# Fitting a minibinder to the strand face of a Frankia oxidase-like protein

This site asks a binder to cover nonpolar surface without stranding the charges around it. Its strands expose valine, leucine, isoleucine and phenylalanine close to glutamates and arginines, which are costly to take out of water unless they find a partner. The target is a Frankia protein containing a putative pyridoxamine 5'-phosphate oxidase domain, and the binder is a helical miniprotein of 82 residues.

Target sequence: MQRREQTMSAERRRRIAMDAEQLSAFLDGSAEMVVAYVNADGWPVGALAGAERHGEEITVAFVDPSGAAAEVGVGDAVCCVAEEGASYDEIRGAIVRGEVTTVATAAGRHRWTVRERNISSFDFAALADPGPGGAG

Starting binder: MSKEERRLEIQKLINELLELIEKKNPELIKKFNTNEKVEILIAFARGFIVKNEGKTAEELVDDAIEFLKKMFELLEEFGFFD

Here is the predicted structure of the unmutated complex.
Amino acid sequence: MQRREQTMSAERRRRIAMDAEQLSAFLDGSAEMVVAYVNADGWPVGALAGAERHGEEITVAFVDPSGAAAEVGVGDAVCCVAEEGASYDEIRGAIVRGEVTTVATAAGRHRWTVRERNISSFDFAALADPGPGGAG
Amino acid sequence: MSKEERRLEIQKLINELLELIEKKNPELIKKFNTNEKVEILIAFARGFIVKNEGKTAEELVDDAIEFLKKMFELLEEFGFFD
Repeated sequence: MQRREQTMSAERRRRIAMDAEQLSAFLDGSAEMVVAYVNADGWPVGALAGAERHGEEITVAFVDPSGAAAEVGVGDAVCCVAEEGASYDEIRGAIVRGEVTTVATAAGRHRWTVRERNISSFDFAALADPGPGGAG
Repeated sequence: MSKEERRLEIQKLINELLELIEKKNPELIKKFNTNEKVEILIAFARGFIVKNEGKTAEELVDDAIEFLKKMFELLEEFGFFD
């Protein structure tokens, strides 16, 4: 029973996941991402960053007037999240869980390189648009 | 306005919106306050704000709560967090 539930869950998750080619194109084309981490107070912190993907790394560049990003250092776990879509039945996204490998900070500007460790994705358009040719 | 300035405005609005959501529906924030869920909470909030340009966090909060609940239910239905 438990193994069947895990298998069925994995099958359902695969139904909404982007395949490798779709995912690569989506991430390579994402020029903006949310960089997210949980700060020392336990609050989620997000920054909107310019993003550029190079192989298995993402460089993010952003300004953080709050100063919370200055506490993030090399080796810290962070997430880079790309999302797009006009309505919830068209929304797709990817969560890139990674590790900071470089940090550069100057004049309130932050530039991190994040090594990709694990990527999860979803594409609700594949389910919400089951037209004659099927979801694609 | 520059892309950088626009991103900073949206960042501020995300933070304001999440604070209001916590005040009005703390169970929603508590439910999402894990590593795998908080990241997507922030991303969905950003996406919602971008689709509702020109509105304040107060104008958005009730609809944002409903949107986030729906998105979470969809991800759970398809095993995204399993």

All structures and binding outcomes here are computed, and none has been checked by experiment. Each step makes replacements in the incumbent, the best design so far, and is judged against it. Target residues are labelled as such; all others belong to the binder.

## The acidic patch and the helical rim

Step 1 combines R7T, N33D and R46G, and predicted affinity is much lower. In the incumbent, R7 on helix 1 and R46 on helix 3 both pair with target E32, while R46 also reaches target E83 and lies across target V34 and L48. Threonine contacts target F62 instead, and neither G46 nor the loop residue D33 has a steady partner. R6 takes over the bridge to target E32, apparently without making up for the missing arginines.

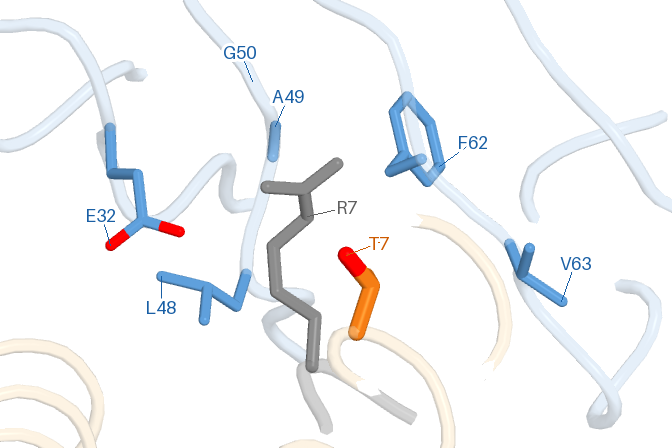
R7T, with the old side chain in gray, the new one in orange, and target residues including E32, L48 and F62 in blue. In every panel, a dashed line is a polar contact in that particular model; some don't hold up in repeat predictions, and the text doesn't count them.

With E4D, A43R and F44Y in step 2, computed binding goes down sharply. The new residues actually add contacts: D4 pairs with target R109, R43 with target E83, and Y44 reaches target I91. However, K51 loses its own bridge to target E83. A long arginine may fit poorly where alanine sat against target V81, though the replacements cannot be separated.

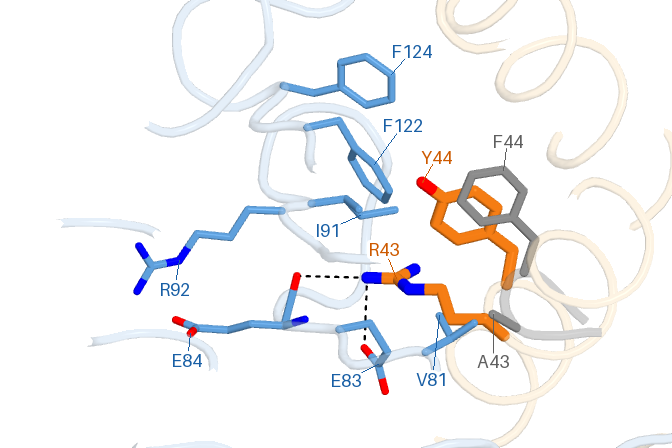
A43R and F44Y beside target V81, E83, I91 and F122.

Step 3, R7N with F78D and G79D, brings a large predicted loss. F78, at the end of helix 4, had rested against target I16 and L127 and made a backbone hydrogen bond with target R13. Aspartate pairs with target R12, but E77 and D82 lose their bonds to that arginine, so the added charge seems merely to displace existing partners. N7 also gives up the bridge to target E32.

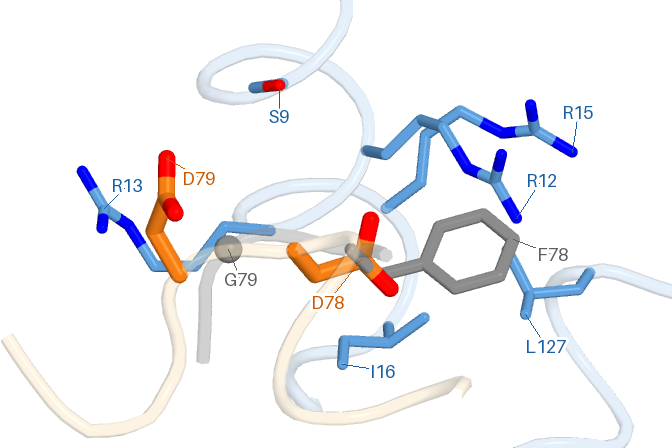
F78D and G79D among target R12, R13, I16 and L127.

In step 4, R7T, I42A and I65F are predicted to diminish binding. T7 keeps contact with target L48 but loses target E32. I42 had covered target V34 and G46, whereas alanine only grazes the valine, and position 65 stays off the interface. Both lost charge pairing and thinner packing plausibly contribute.

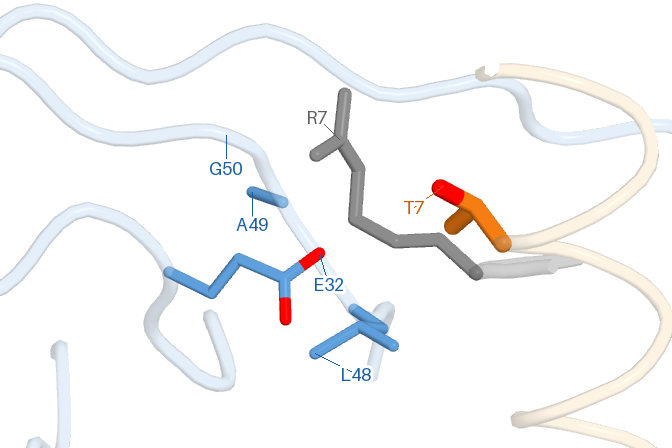
R7T next to target E32, L48, A49 and G50.

Step 5 tries I14F, R46S and D82N, and predicted affinity is far lower. Serine is too short to bridge target E32 and E83, and N82 lets go of target S9 and R12. F14 loses even the light touch that isoleucine had on target L48. As in step 1, removing R46 coincides with loss of the hydrogen bond from Q11 to the target L48 backbone.

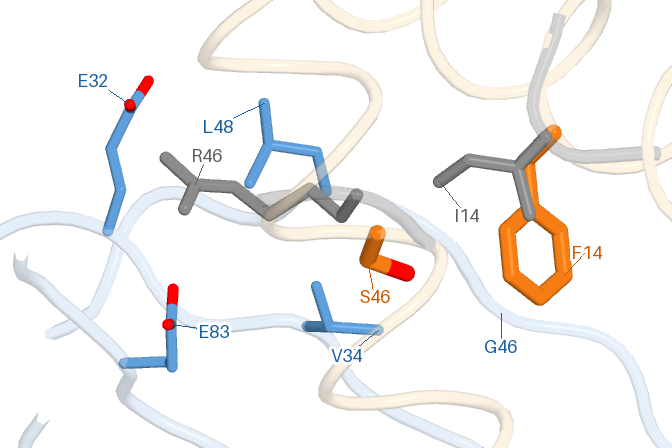
R46S and I14F with target E32, V34, L48 and E83.

Computed binding goes down in step 6, with M71L and F78K. Methionine had spanned target Y88, I91 and F124, while the shorter, branched leucine only brushes the isoleucine. K78 still lies along target I16 and L127 but loses the backbone bond to target R13. Helix 4 probably needs fuller coverage of this nonpolar patch.

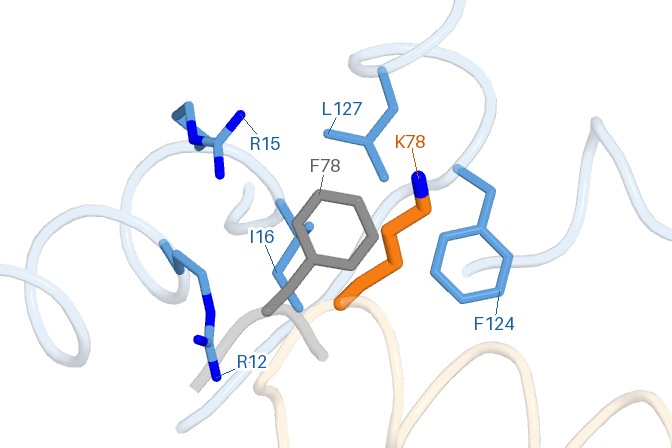
F78K near target R12, I16 and L127.

Step 7 pairs I10N with R46V and is predicted to diminish binding greatly. Asparagine largely withdraws from target L48. Valine preserves the contact with target V34 but offers nothing to the glutamates, which suggests that nonpolar contact alone cannot do the job of R46.

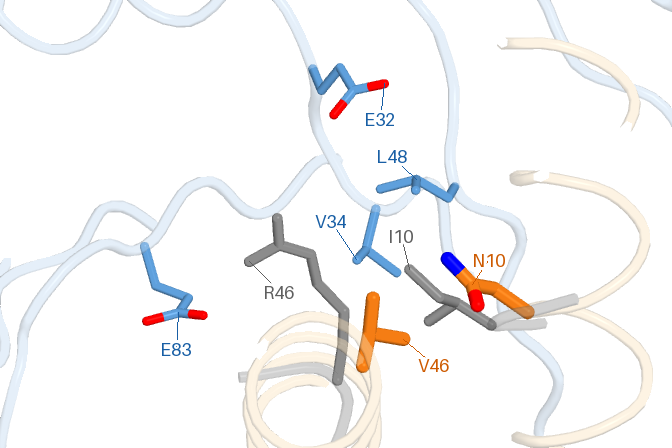
R46V and I10N alongside target E32, V34, L48 and E83.

R46Y and F80G, in step 8, give a large predicted loss. Tyrosine lies against target V81 and E83 without balancing the acidic charge. In the tail, glycine abandons the pocket that F80 filled among target I16, I95, S120, S121 and F122. Either change could be costly, and their shares are unresolved.

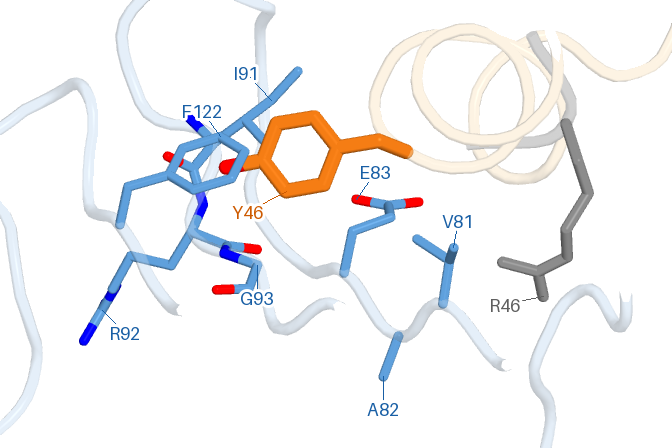
R46Y near target V81, E83 and I91, with the old binder superimposed on the new pose.

## The central strands and the aromatic patch

Step 9 introduces L8E and N35I, and predicted affinity is higher. N35, early in helix 3, had no stable partner, but isoleucine settles against target A36, Y37 and C79. Next door, E36 gains a salt bridge with target R97. E8 surrenders most of leucine's contact with target V63 and P65, so the new aliphatic packing at position 35 is the likelier source of the gain. Both replacements enter the incumbent.

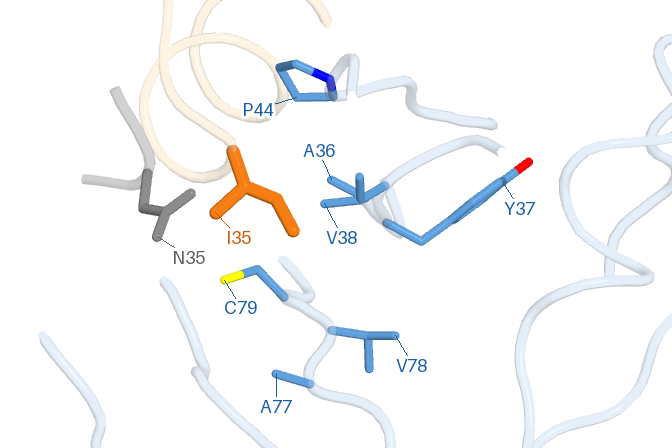
N35I facing target A36, Y37 and C79.

For step 10, E39Y with G47R, computed binding goes down steeply. Tyrosine keeps glutamate's neighbours, target A36, C79 and V81, but loses a hydrogen bond to the target C80 backbone. R47 presses against target E83, which glycine scarcely reached, and the K51 bridge to that glutamate disappears. Extra bulk on this face may keep helix 3 from seating properly.

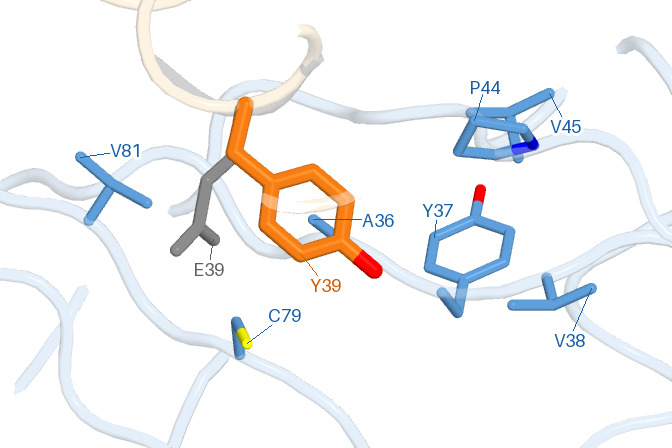
E39Y over target A36, C79 and V81.

Step 11 makes I10V, E36D and L74I, which together are predicted to boost binding. V10 still meets target L48, and D36 retains the bridge to target R97 while releasing target I95. Where L74 reached only target F124, isoleucine also engages target Y88 and L127. That broader coverage is a reasonable explanation, although it is never tested alone. All three are carried forward.

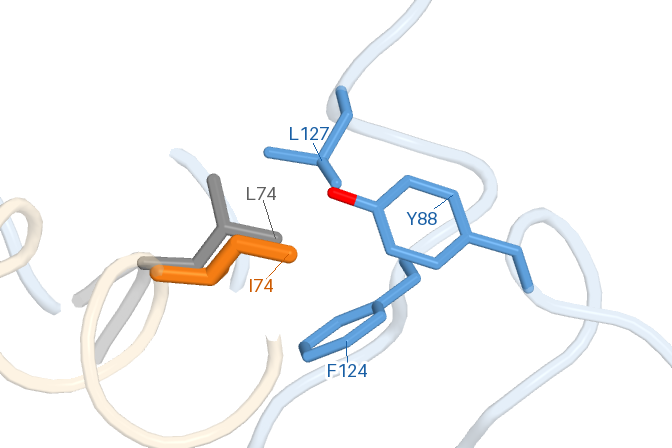
L74I with target Y88, F124 and L127.

The lone replacement E39A in step 12 yields a predicted gain. Glutamate had made hydrogen bonds to the backbone of target C80 and V81; alanine forgoes them and simply rests on target C79 and V81. Meanwhile I14 gains contact with target L48, I35 with target A77, and D36 with target C79. A small side chain probably lets the helix settle and avoids burying a carboxylate, a cost that hydrogen bonds do not always repay. This becomes the incumbent.

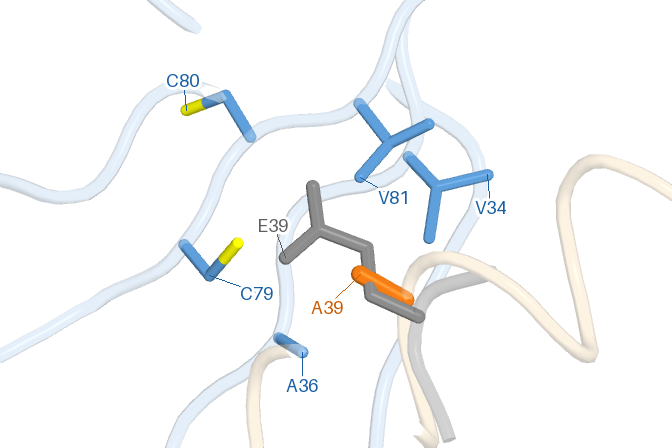
E39A above target V34, A36, C79, C80 and V81.

## The interface edge and the tail pocket

Step 13, V38Y, leaves predicted affinity about the same. Tyrosine contacts target P44 and V45 just as valine does, so the larger ring seems to be accommodated without finding anything new. The incumbent keeps valine.

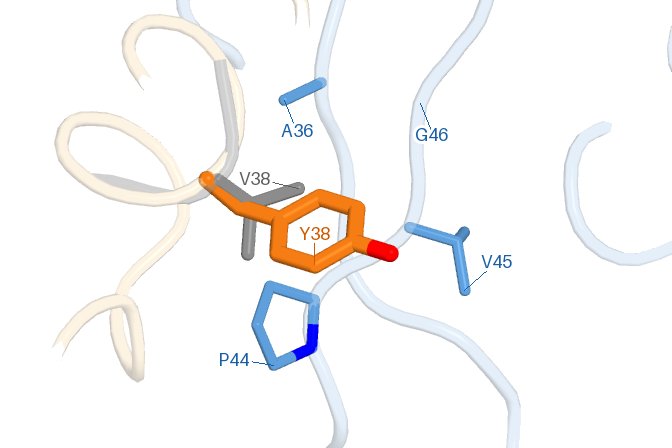
V38Y beside target P44 and V45.

Computed binding holds roughly level with F80L in step 14. Phenylalanine had touched target R13, I16 and S120 through F122. Leucine sits against target I95 and S120 and adds a backbone hydrogen bond to target R97, while I74 loses target L127. The exchanges appear to balance, implying that the pocket does not require an aromatic ring. F80 stays.

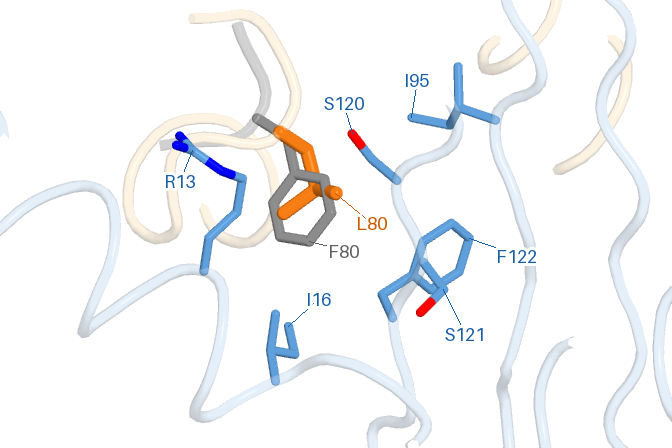
F80L among target I16, I95, S120 and F122.

In step 15, F44H and F80W make predicted affinity lower. Histidine forms a hydrogen bond with target E83 but leaves target F122; R46 loses its bridge to that glutamate, and K51 its bond to the target G85 backbone. Tryptophan keeps most tail contacts, trading target I16 for target I95. The disturbed polar network points toward H44, though W80 may contribute.

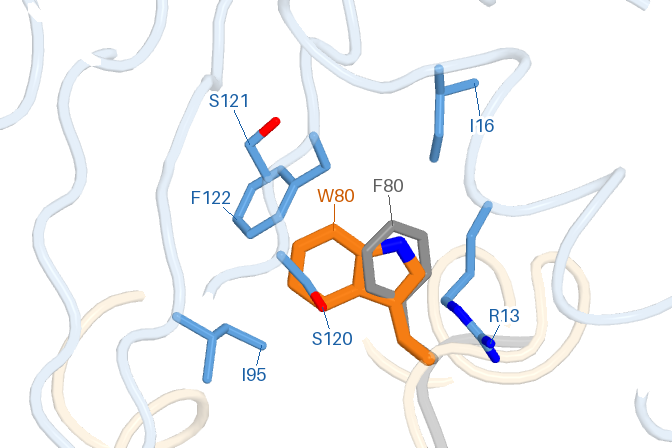
F80W with target R13, I16, I95 and F122.

Step 16 combines I35K, D36E and D82N, with essentially no predicted change. Lysine retains target A36, Y37, A77 and V78, presumably through its aliphatic stem, but releases target P44 and C79. E36 maintains the bridge to target R97. N82 keeps the hydrogen bond to target S9 and drops the bridge to target R12, which therefore looks dispensable here. None is adopted.

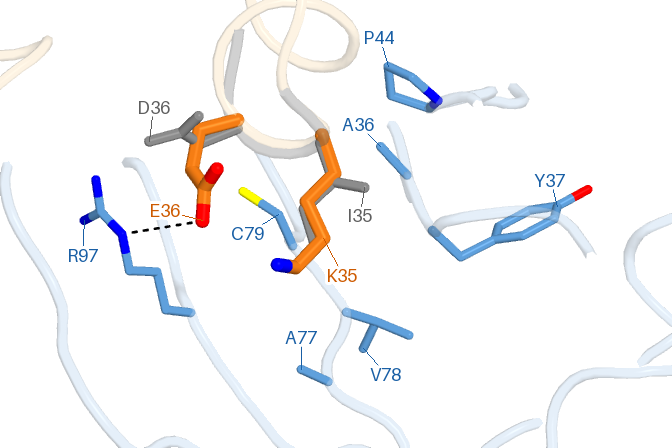
I35K and D36E near target Y37, A77, C79 and R97.

With N33R in step 17, computed binding is about unchanged. Asparagine only skimmed target P44, and arginine leans on target W43 instead. This peripheral loop contact apparently adds little, and the incumbent stands.

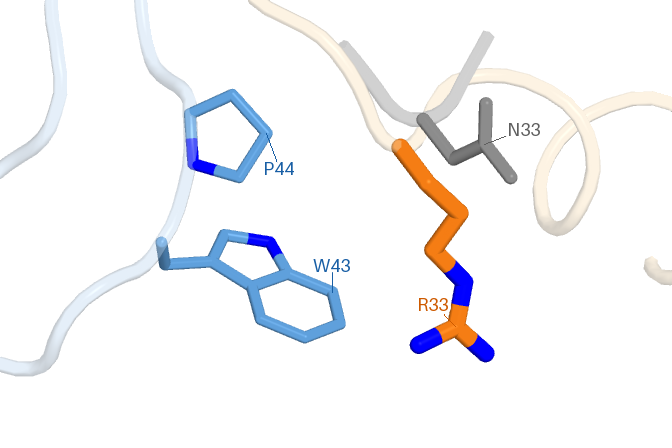
N33R next to target W43 and P44.

## The whole interface

The best design overall is the one from step 12, carrying L8E, I10V, N35I, E36D, E39A and L74I. Its predicted affinity is much higher than that of the start, and its interface is modelled with confidence.

Final binder: MSKEERREEVQKLINELLELIEKKNPELIKKFNTIDKVAILIAFARGFIVKNEGKTAEELVDDAIEFLKKMFEILEEFGFFD

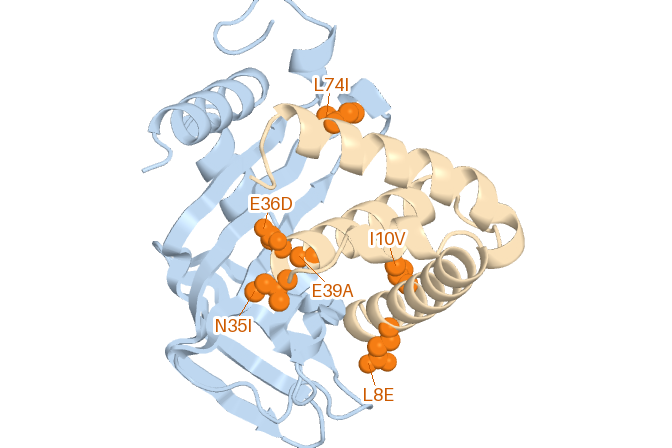
The final complex, with the target in pale blue, the binder in pale orange, and side chains that differ from the start as orange spheres.

The predictions favor a helix 3 that lies close against the target's strands, with aliphatic reach at position 35, nonpolar residues at 38, 40, 42 and 44, and small ones at 39, 43 and 47. Only the benefit of alanine at 39 is isolated by a single replacement; most other preferences are inferred from combinations.

Around that core, they favor matched charges: R7 and R46 for target E32, R46 and K51 for target E83, and an acid at 36 for target R97. Nonpolar residues at 10 and 14 cover target L48. On the other side, M71, I74 and F78 cover target Y88, F124, L127 and I16, while either phenylalanine or leucine serves at 80. Positions 33 and 38 tolerate the larger residues tried.

The changes to avoid are those that accompany predicted losses: removing R7 or R46, crowding the close face of helix 3, adding competitors for target E83, and replacing the nonpolar anchors at 78 and 80 with a charged residue or glycine, respectively.